User: Which surface does this nanobody cover on its target, a guanylate kinase-like domain-containing protein from Burkholderiales?

Target: MNRRLIYVVGPSGAGKDSVLSWLRQHTPLTAPVHWAKRTIDRPKVDLPNAEDHFPVDAETFERMVADGEFAMQWEANTHRYGIRSDELKHLSYPSWCVIVNGSRAHLPTAARAFSGLTVLHVTASTEVLRQRLVSRGREPEEAINARLMRTVPISIPAGSNLIEIINNSTLDDAGAELLKKLHYLNLLS

Starting nanobody: EVQLLESGGGLVQPGGSLRLSCAASGFTLNIFDTSWVRQAPGKGPEWVSAISGFTGSTDYADSVKGRFTISRDNSKNTLYLQMNSLRAEDTAVYYCAKGAFSSSGAFDYRGQGTLVTVSS

The two are predicted to dock like this:
């Protein structure tokens, strides 16, 4: 019912944000694609390929919840995330798709609210994930290894579609594969 | 606060028709998916039909396909179920729900229900 709602998930180190940025750079501005902006209660990060989210403080986020502004909301990494309903309105237009940078934990709830959505799962091999996380230097190697050992295969909600991208090599390889799959599935022209 | 209020149930003979209504508040039908589910006496919940909020596309359980029609009036924020060619096995309490019905019978948000009895 909502096959053109593309819900993107992937573990840390898989390069989810980089793959999405690559896809956006290789999609014409005139294409019928809307890149849903997340509302997050944290400041913007001024770095290349960083997500261009809508930053709010915690009080403003709570007000937006109370006012019913979000179609989706979740909590992750000590922050609150929301997708405003207005960000999804392009789904009502013929042939438009909407791309949501989502959360694995919230996926079952999103799929109940928007049945038949398409899951875009960006992942990589365990060793590639470990190497990328260690090279970032943001957490101890022991914590990285423990987190990777807890990895569970993704469970796709009933009636949902799956696109899987394994980002083991270059960003260009992963991005080209994604673009090819989106065209093959008639999700992007 | 999400509220759903079903109406239009009643007693009807086999082969008859009824139209159920569901007045929704606290969310809009043109955004969120909505569904009809039913529960016959002594049985678990059964998904009946759903309509997409944004796209308006519909889906039906095989047991009702061709006989039942889901629709909505977004200006009234009201969901409908037109039930034709009713059979005794359609006897149940009918609920409208926000979101899709899971195969496990779990409901996130639903109304109090309206009873449909199909009997001679």
């Amino acid at each position: 019912m909502n096959r053109r709602l593309i819900y993107v998930v992937g573990p840390s180190g898989a390069g989810k944000d980089s793959v999405l940025s690559w896809l956006r750079q290789h999609t014409p501005l005139t294409a019928p694609v809307h890149w849903a902006k997340r509302t997050i209660d944290r400041p913007k990060v001024d770095l290349p390929n960083a997500e261009d989210h809508f930053p709010v403080d915690a009080e403003t986020f709570e007000r937006m919840v109370a006012d019913g502004e979000f179609a989706m909301q979740w909590e992750a990494n000590t922050h609150r995330y929301g997708i405003r309903s207005d960000e999804l309105k392009h789904l009502s237009y013929p042939s438009w798709c909407v791309i949501v940078n989502g959360s694995r934990a919230h996926l079952p709830t999103a799929a109940r609210a928007f049945s038949g959505l398409t899951v875009l799962h960006v992942t990589a091999s365990t060793e590639v994930l470990r190497q990328r996380l260690v090279s970032r230097g943001r957490e101890p190697e022991e914590a990285i290894n423990a987190r990777l050992m807890r990895t569970v295969p993704i469970s796709i909600p009933a009636g949902s579609n799956l696109i899987e991208i394994i980002n083991n090599s270059t960003l260009d390889d992963a991005g080209a594969e994604l673009l090819k799959k989106l065209h093959y599935l008639n999700l992007l022209s | 606060e999400v509220q759903l209020l079903e109406s239009g149930g009643g007693l009807v003979q086999p082969g008859g028709s009824l139209r159920l209504s569901c007045a929704a508040s606290g969310f809009t039908l043109n955004i969120f998916d909505t569904s009809w589910v039913r529960q016959a006496p002594g049985k678990g919940p059964e998904w009946v039909s759903a309509i997409s909020g944004f796209t308006g596309s519909t889906d039906y359980a095989d047991s009702v396909k061709g006989r039942f029609t889901i629709s909505r009036d977004n200006s009234k924020n009201t969901l409908y179920l037109q039930m034709n060619s009713l059979r005794a096995e359609d006897t149940a309490v009918y609920y409208c729900a926000k979101g899709a019905f899971s195969s496990s019978g779990a409901f996130d948000y639903r109304g109090q229900g309206t009873l449909v009895t199909v009997s001679s």

Model: It covers a largely helical patch that includes target S85, L88, K89, L91, R112 and A113, along with strand residue A71 and loop residues M1, N2, F114 and S115. The binder's CDR1 lies around target F114, CDR2 reaches from the target's N-terminus to L88 and L91, and CDR3 meets target R112. Every structure and binding effect here is computed, not measured. Each variant is built on the best design so far, the template.

User: What is the net effect on binding of I31F in CDR1?

Model: A predicted net loss. Binder I31 rests against target S85, whereas the phenylalanine variant has no reliable pose. The ring may be too bulky for this spot.

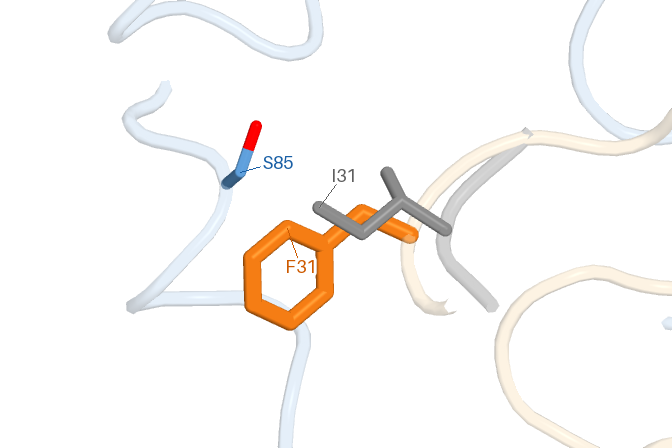
I31F beside target S85, with the old side chain gray, the new one orange and the target blue. Dashes in these pictures mark polar contacts in a single prediction; the text follows the consensus of the predictions, so the two can differ.

User: Is a variant with D33P, F54Y and D108E a stronger or weaker candidate?

Model: Weaker, by prediction. In the template, binder D33 hydrogen-bonds to target N2, A113 and S115, binder F54 lies against target L88, K89, L91 and F114, and binder D108 forms a salt bridge with target R112. The variant cannot be placed confidently. Proline lacks both a carboxylate and a backbone NH, but the loss cannot be assigned to one substitution.

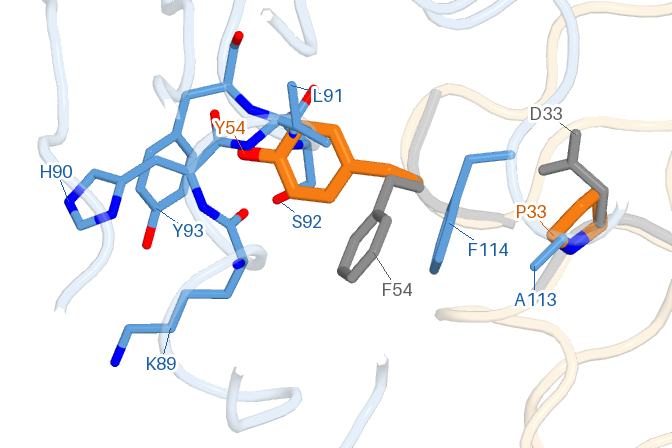
F54Y and D33P laid onto the template's pose, near target K89, L91, A113 and F114.

User: Does F54L in CDR2 weaken binding?

Model: No, it is predicted to strengthen it. Leucine keeps target L88, L91 and F114 while giving up K89, and binder I31 now also reaches target F114. A smaller aliphatic side chain may settle better into this hydrophobic patch. F54L enters the template.

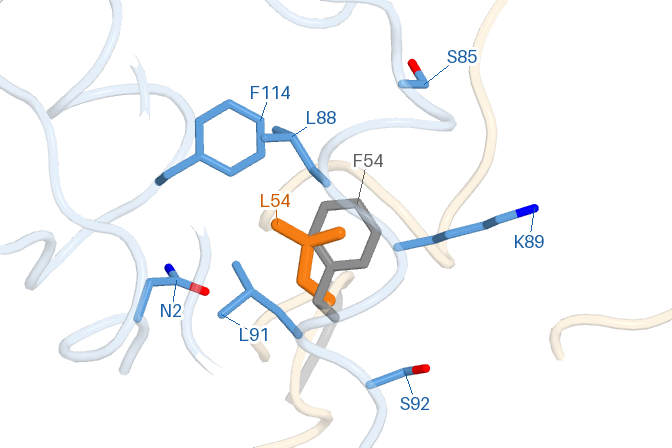
F54L among target L88, K89, L91 and F114.

User: Does S103P in CDR3 damage the interface?

Model: No, binding is expected to hold. Neither serine nor proline makes lasting contact with the target, which probably explains the indifference. The template keeps serine.

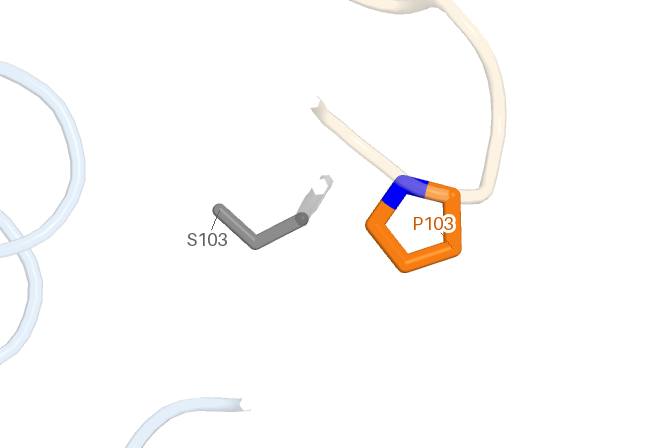
S103P, with the old binder laid onto the new pose and no target residue close enough to draw.

User: How does I31Y compare with the template in affinity?

Model: Its predicted affinity falls far short. Isoleucine touches target S85 and F114, while tyrosine leaves no dependable pose. As with phenylalanine, the likely difficulty is fitting a ring here.

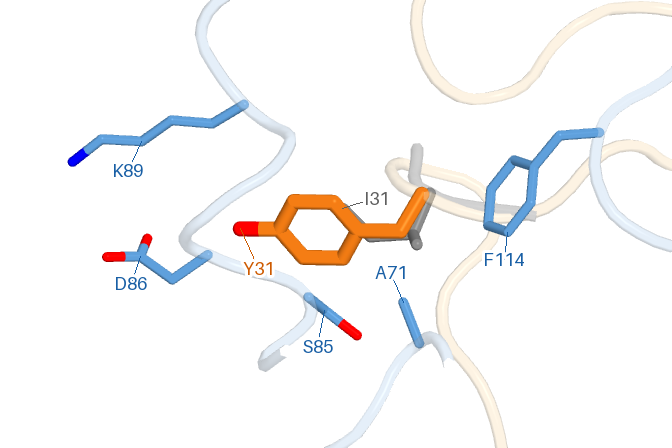
I31Y near target A71, S85, D86 and F114.

User: What is the net effect of I51V, S52G and D59N together?

Model: A large loss in modelled binding. Binder S52 lies against target M1 and hydrogen-bonds to N2, while binder I51 and D59 only graze M1. No convincing pose emerges afterward. Glycine removes the hydroxyl and may loosen CDR2, though its effect is not isolated.

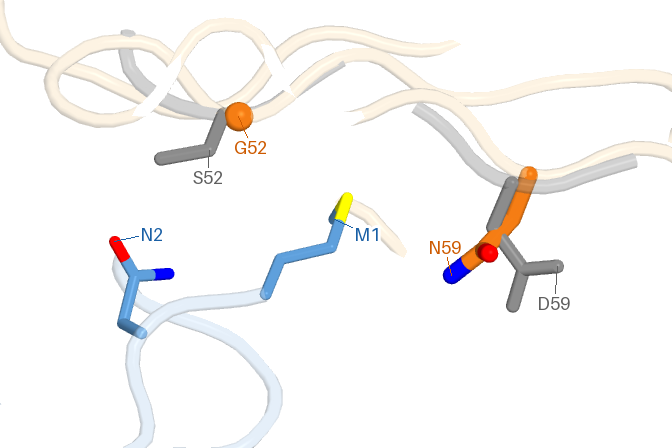
S52G and D59N beside target M1 and N2.

User: Would T55I make a stronger or weaker candidate?

Model: Much weaker, the prediction suggests. Binder T55 hydrogen-bonds to the backbone of target M1, and the variant's placement is uncertain. Isoleucine keeps the branching but replaces the hydroxyl with a larger nonpolar group, which plausibly suits that polar backbone poorly.

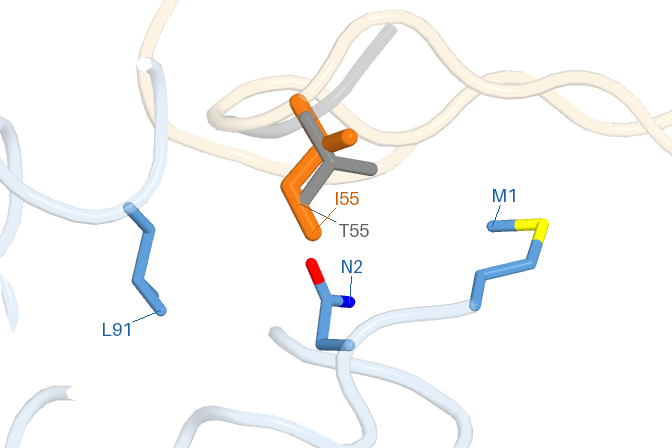
T55I near target M1, N2 and L91.

User: Does L54V weaken binding?

Model: Yes, it is predicted to. Leucine spans target L88, L91 and F114, but valine reaches only L91. Shrinking this side chain apparently has a limit: valine, shorter and branched closer to the backbone, seems unable to fill the patch.

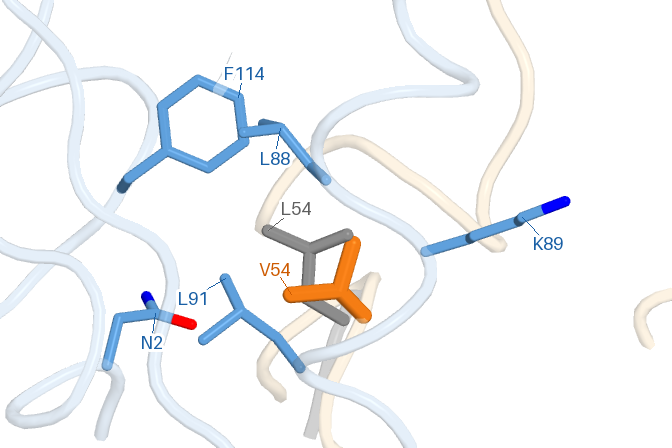
L54V facing target L88, L91 and F114.

User: Does combining I31V, S57D and A106E damage the interface?

Model: No, it is expected to benefit binding. Binder V31 keeps isoleucine's contacts with target S85 and F114. Binder position 57 trades a hydrogen bond to the backbone of target M1 for packing against that residue, and position 106 has no stable contact before or after. Binder A100 also gains contact with target S115. These contacts do not single out a cause, and all three substitutions join the template.

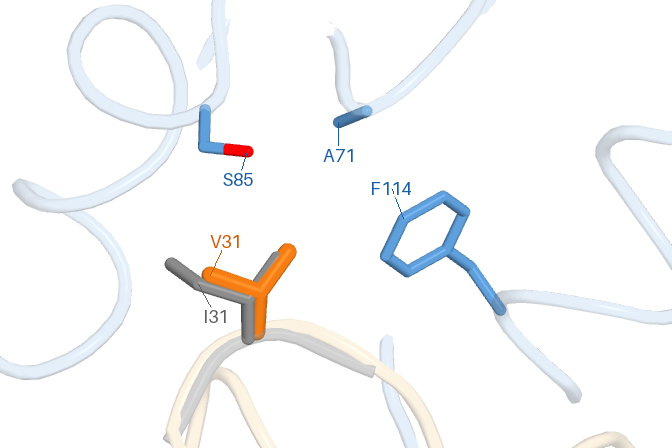
I31V near target A71, S85 and F114.

User: How does F32Y in CDR1 compare with this template?

Model: It falls short in computed affinity. Binder F32 packs against target A71 and F114. Tyrosine keeps F114 and hydrogen-bonds to the backbone of target F70, but loses A71, and binder D33 loses a hydrogen bond to target S115. The new polar contact apparently does not repay the disturbed packing.

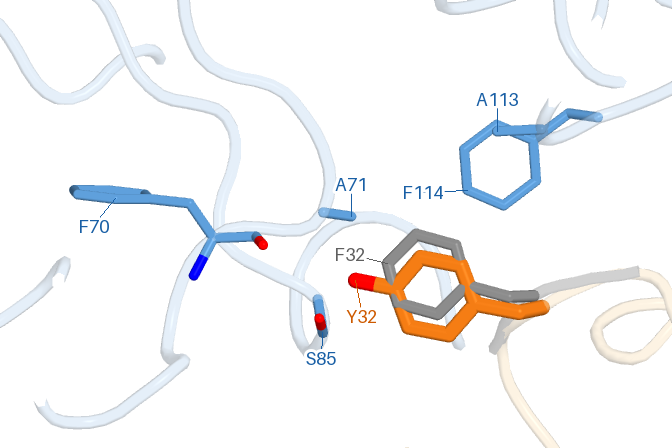
F32Y among target F70, A71 and F114.

User: What is the net effect of F32L, D33R and D57N?

Model: A large predicted loss. In the template these positions engage target A71 and F114, the polar groups around N2 and S115, and M1, respectively. The variant has no trustworthy pose. Arginine brings length and opposite charge to a site occupied by a short aspartate, but any of the substitutions could contribute.

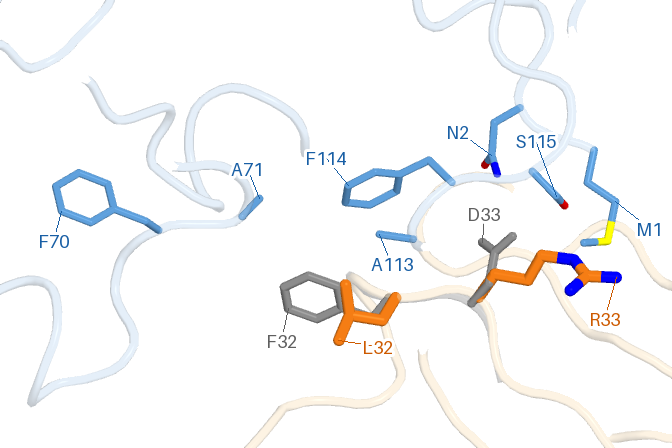
D33R and F32L laid onto the template's pose, near target N2, A71, F114 and S115.

User: Is F32L alone a stronger or weaker candidate?

Model: Far weaker, as modelled. Leucine still touches target F114 but no longer A71, suggesting that it takes a broad ring to bridge them. This substitution could be enough to explain the preceding loss, although that does not clear its companions.

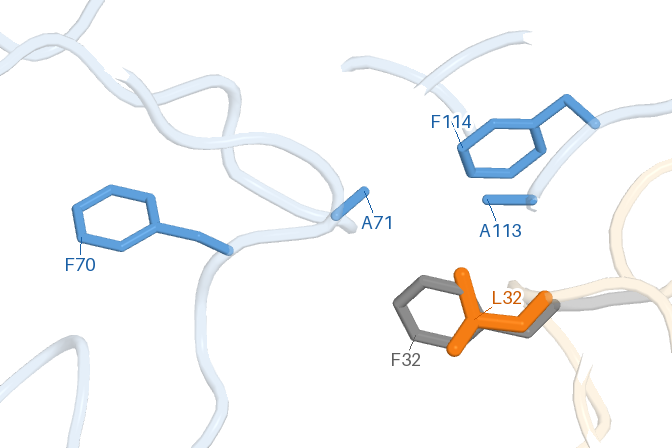
F32L near target F70, A71, A113 and F114.

User: Do F32Y, D57T and D59I together weaken binding?

Model: Yes, predicted binding drops sharply. In the template, binder F32 bridges target A71 and F114, while binder D57 rests on target M1 and D59 just brushes it. The variant yields no reliable pose. Tyrosine alone costs less, so the CDR2 substitutions probably add to the damage.

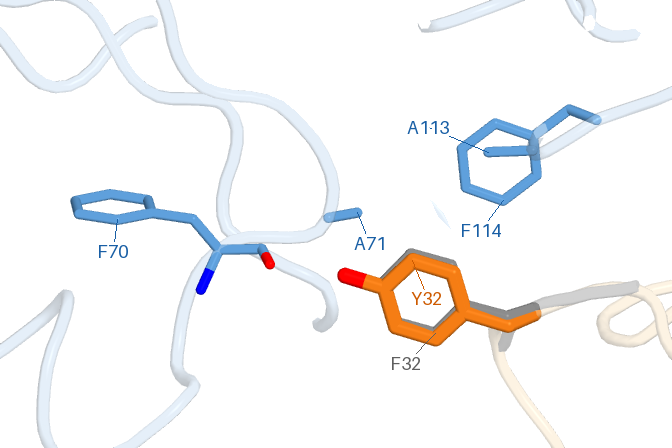
F32Y laid onto the template's pose, near target F70, A71 and F114.

User: Does S103P damage the interface of the current template?

Model: No, modelled binding holds. Neither residue steadily engages the target. The backbone hydrogen bond between binder A100 and target R112 disappears, without an evident net cost. Serine stays.

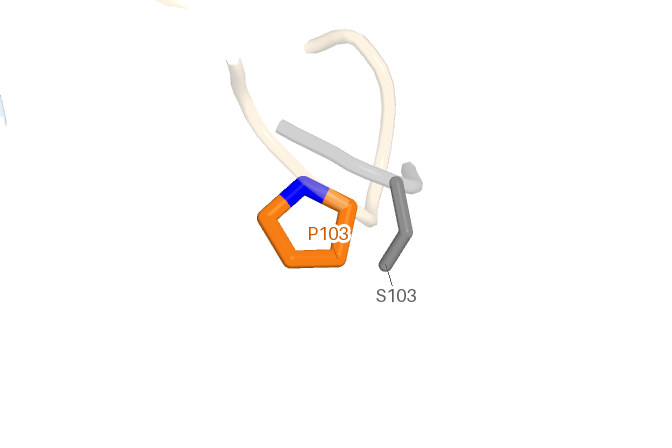
S103P, with no target residue near enough to show.

User: How does A100G in CDR3 compare in affinity?

Model: It is predicted to outperform the template. Glycine keeps the backbone hydrogen bond with target R112 but loses alanine's packing on R112 and S115, and binder D33 loses a hydrogen bond to target S115. The contacts do not explain the gain, though extra backbone freedom might. A100G is carried forward.

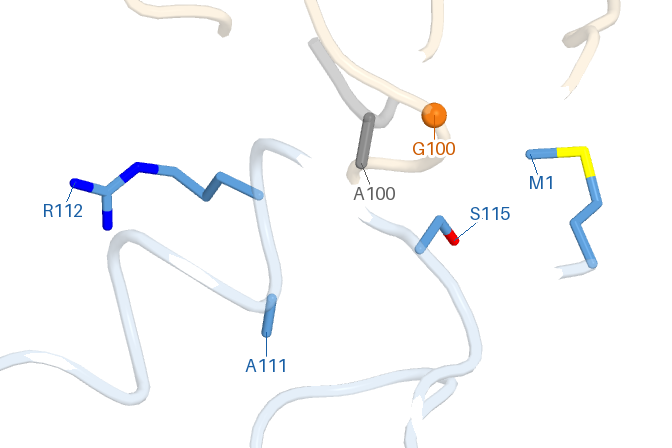
A100G near target A111, R112 and S115.

User: What is the net effect of S52T?

Model: A net loss in predicted binding. Serine touches target M1 and hydrogen-bonds to N2, whereas threonine merely packs against both. Binder A50 also loses target M1, although binder D33 regains its bond to target S115. The added methyl may turn the hydroxyl away from its partner.

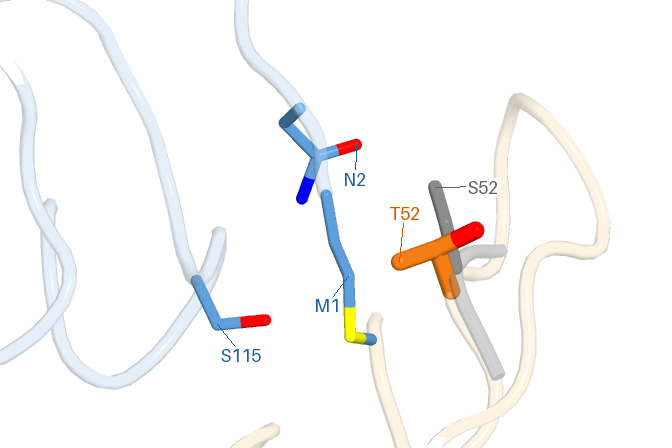
S52T beside target M1, N2 and S115.

User: With binder G100 in place, is F32L a stronger or weaker candidate?

Model: Again far weaker in the prediction. Leucine keeps target F114 and loses A71, and the salt bridge from binder D108 to target R112 also goes. Binder D33 gains packing on target M1 and a hydrogen bond to S115, which seem not to make up for the missing ring.

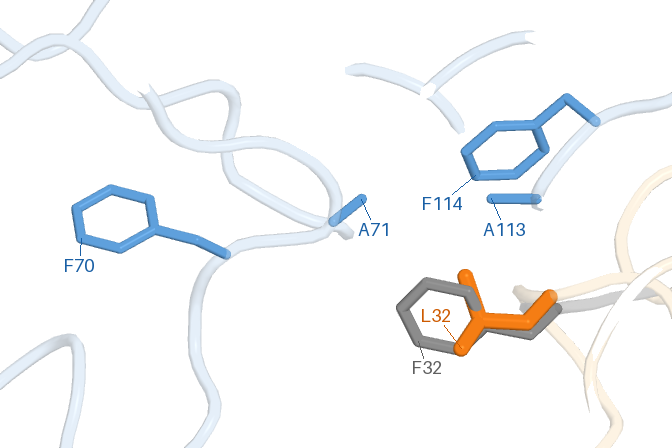
F32L beside target F70, A71, A113 and F114.

User: Which design is best overall, and what does this target want from a binder?

Model: The best carries I31V, F54L, S57D, A100G and A106E. It is predicted to bind far better than the starting nanobody, with a confidently modelled interface.

Final nanobody: EVQLLESGGGLVQPGGSLRLSCAASGFTLNVFDTSWVRQAPGKGPEWVSAISGLTGDTDYADSVKGRFTISRDNSKNTLYLQMNSLRAEDTAVYYCAKGGFSSSGEFDYRGQGTLVTVSS

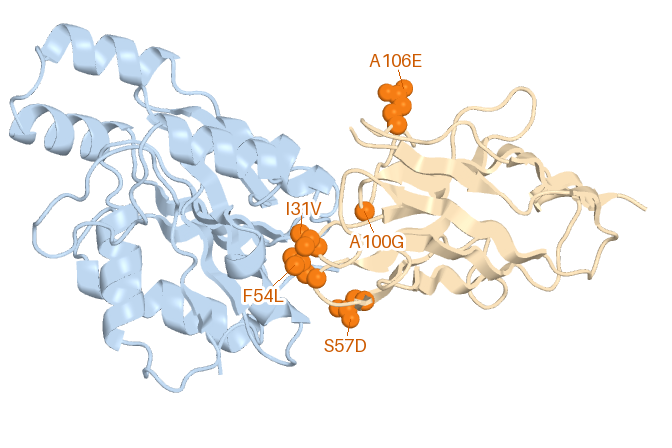
The final complex, with the target pale blue, the binder pale orange and side chains that differ from the start as orange spheres.

The predictions favor closely fitted hydrophobic side chains around target F114: valine or isoleucine at binder position 31 against target S85, phenylalanine at 32 reaching target A71, and leucine at 54 against target L88 and L91.

Polar contacts border that core. Binder D33 hydrogen-bonds to target N2 and the backbones of A113 and S115, and binder D108 pairs with target R112, though neither aspartate is varied alone. Binder position 52 favors serine, which bonds to target N2, while binder A50 and D59 cover target M1. Threonine is favored over isoleucine at binder 55, although it ends up packing on target L91 without its earlier hydrogen bond. Glycine is favored at binder 100, where the backbone holds target R112. Binder V31, D57 and E106 are supported only as a group.

The predictions argue against aromatic rings at binder position 31, leucine or tyrosine at 32, threonine at 52, valine at 54 and isoleucine at 55. Proline at 103, away from the interface, offers no expected gain.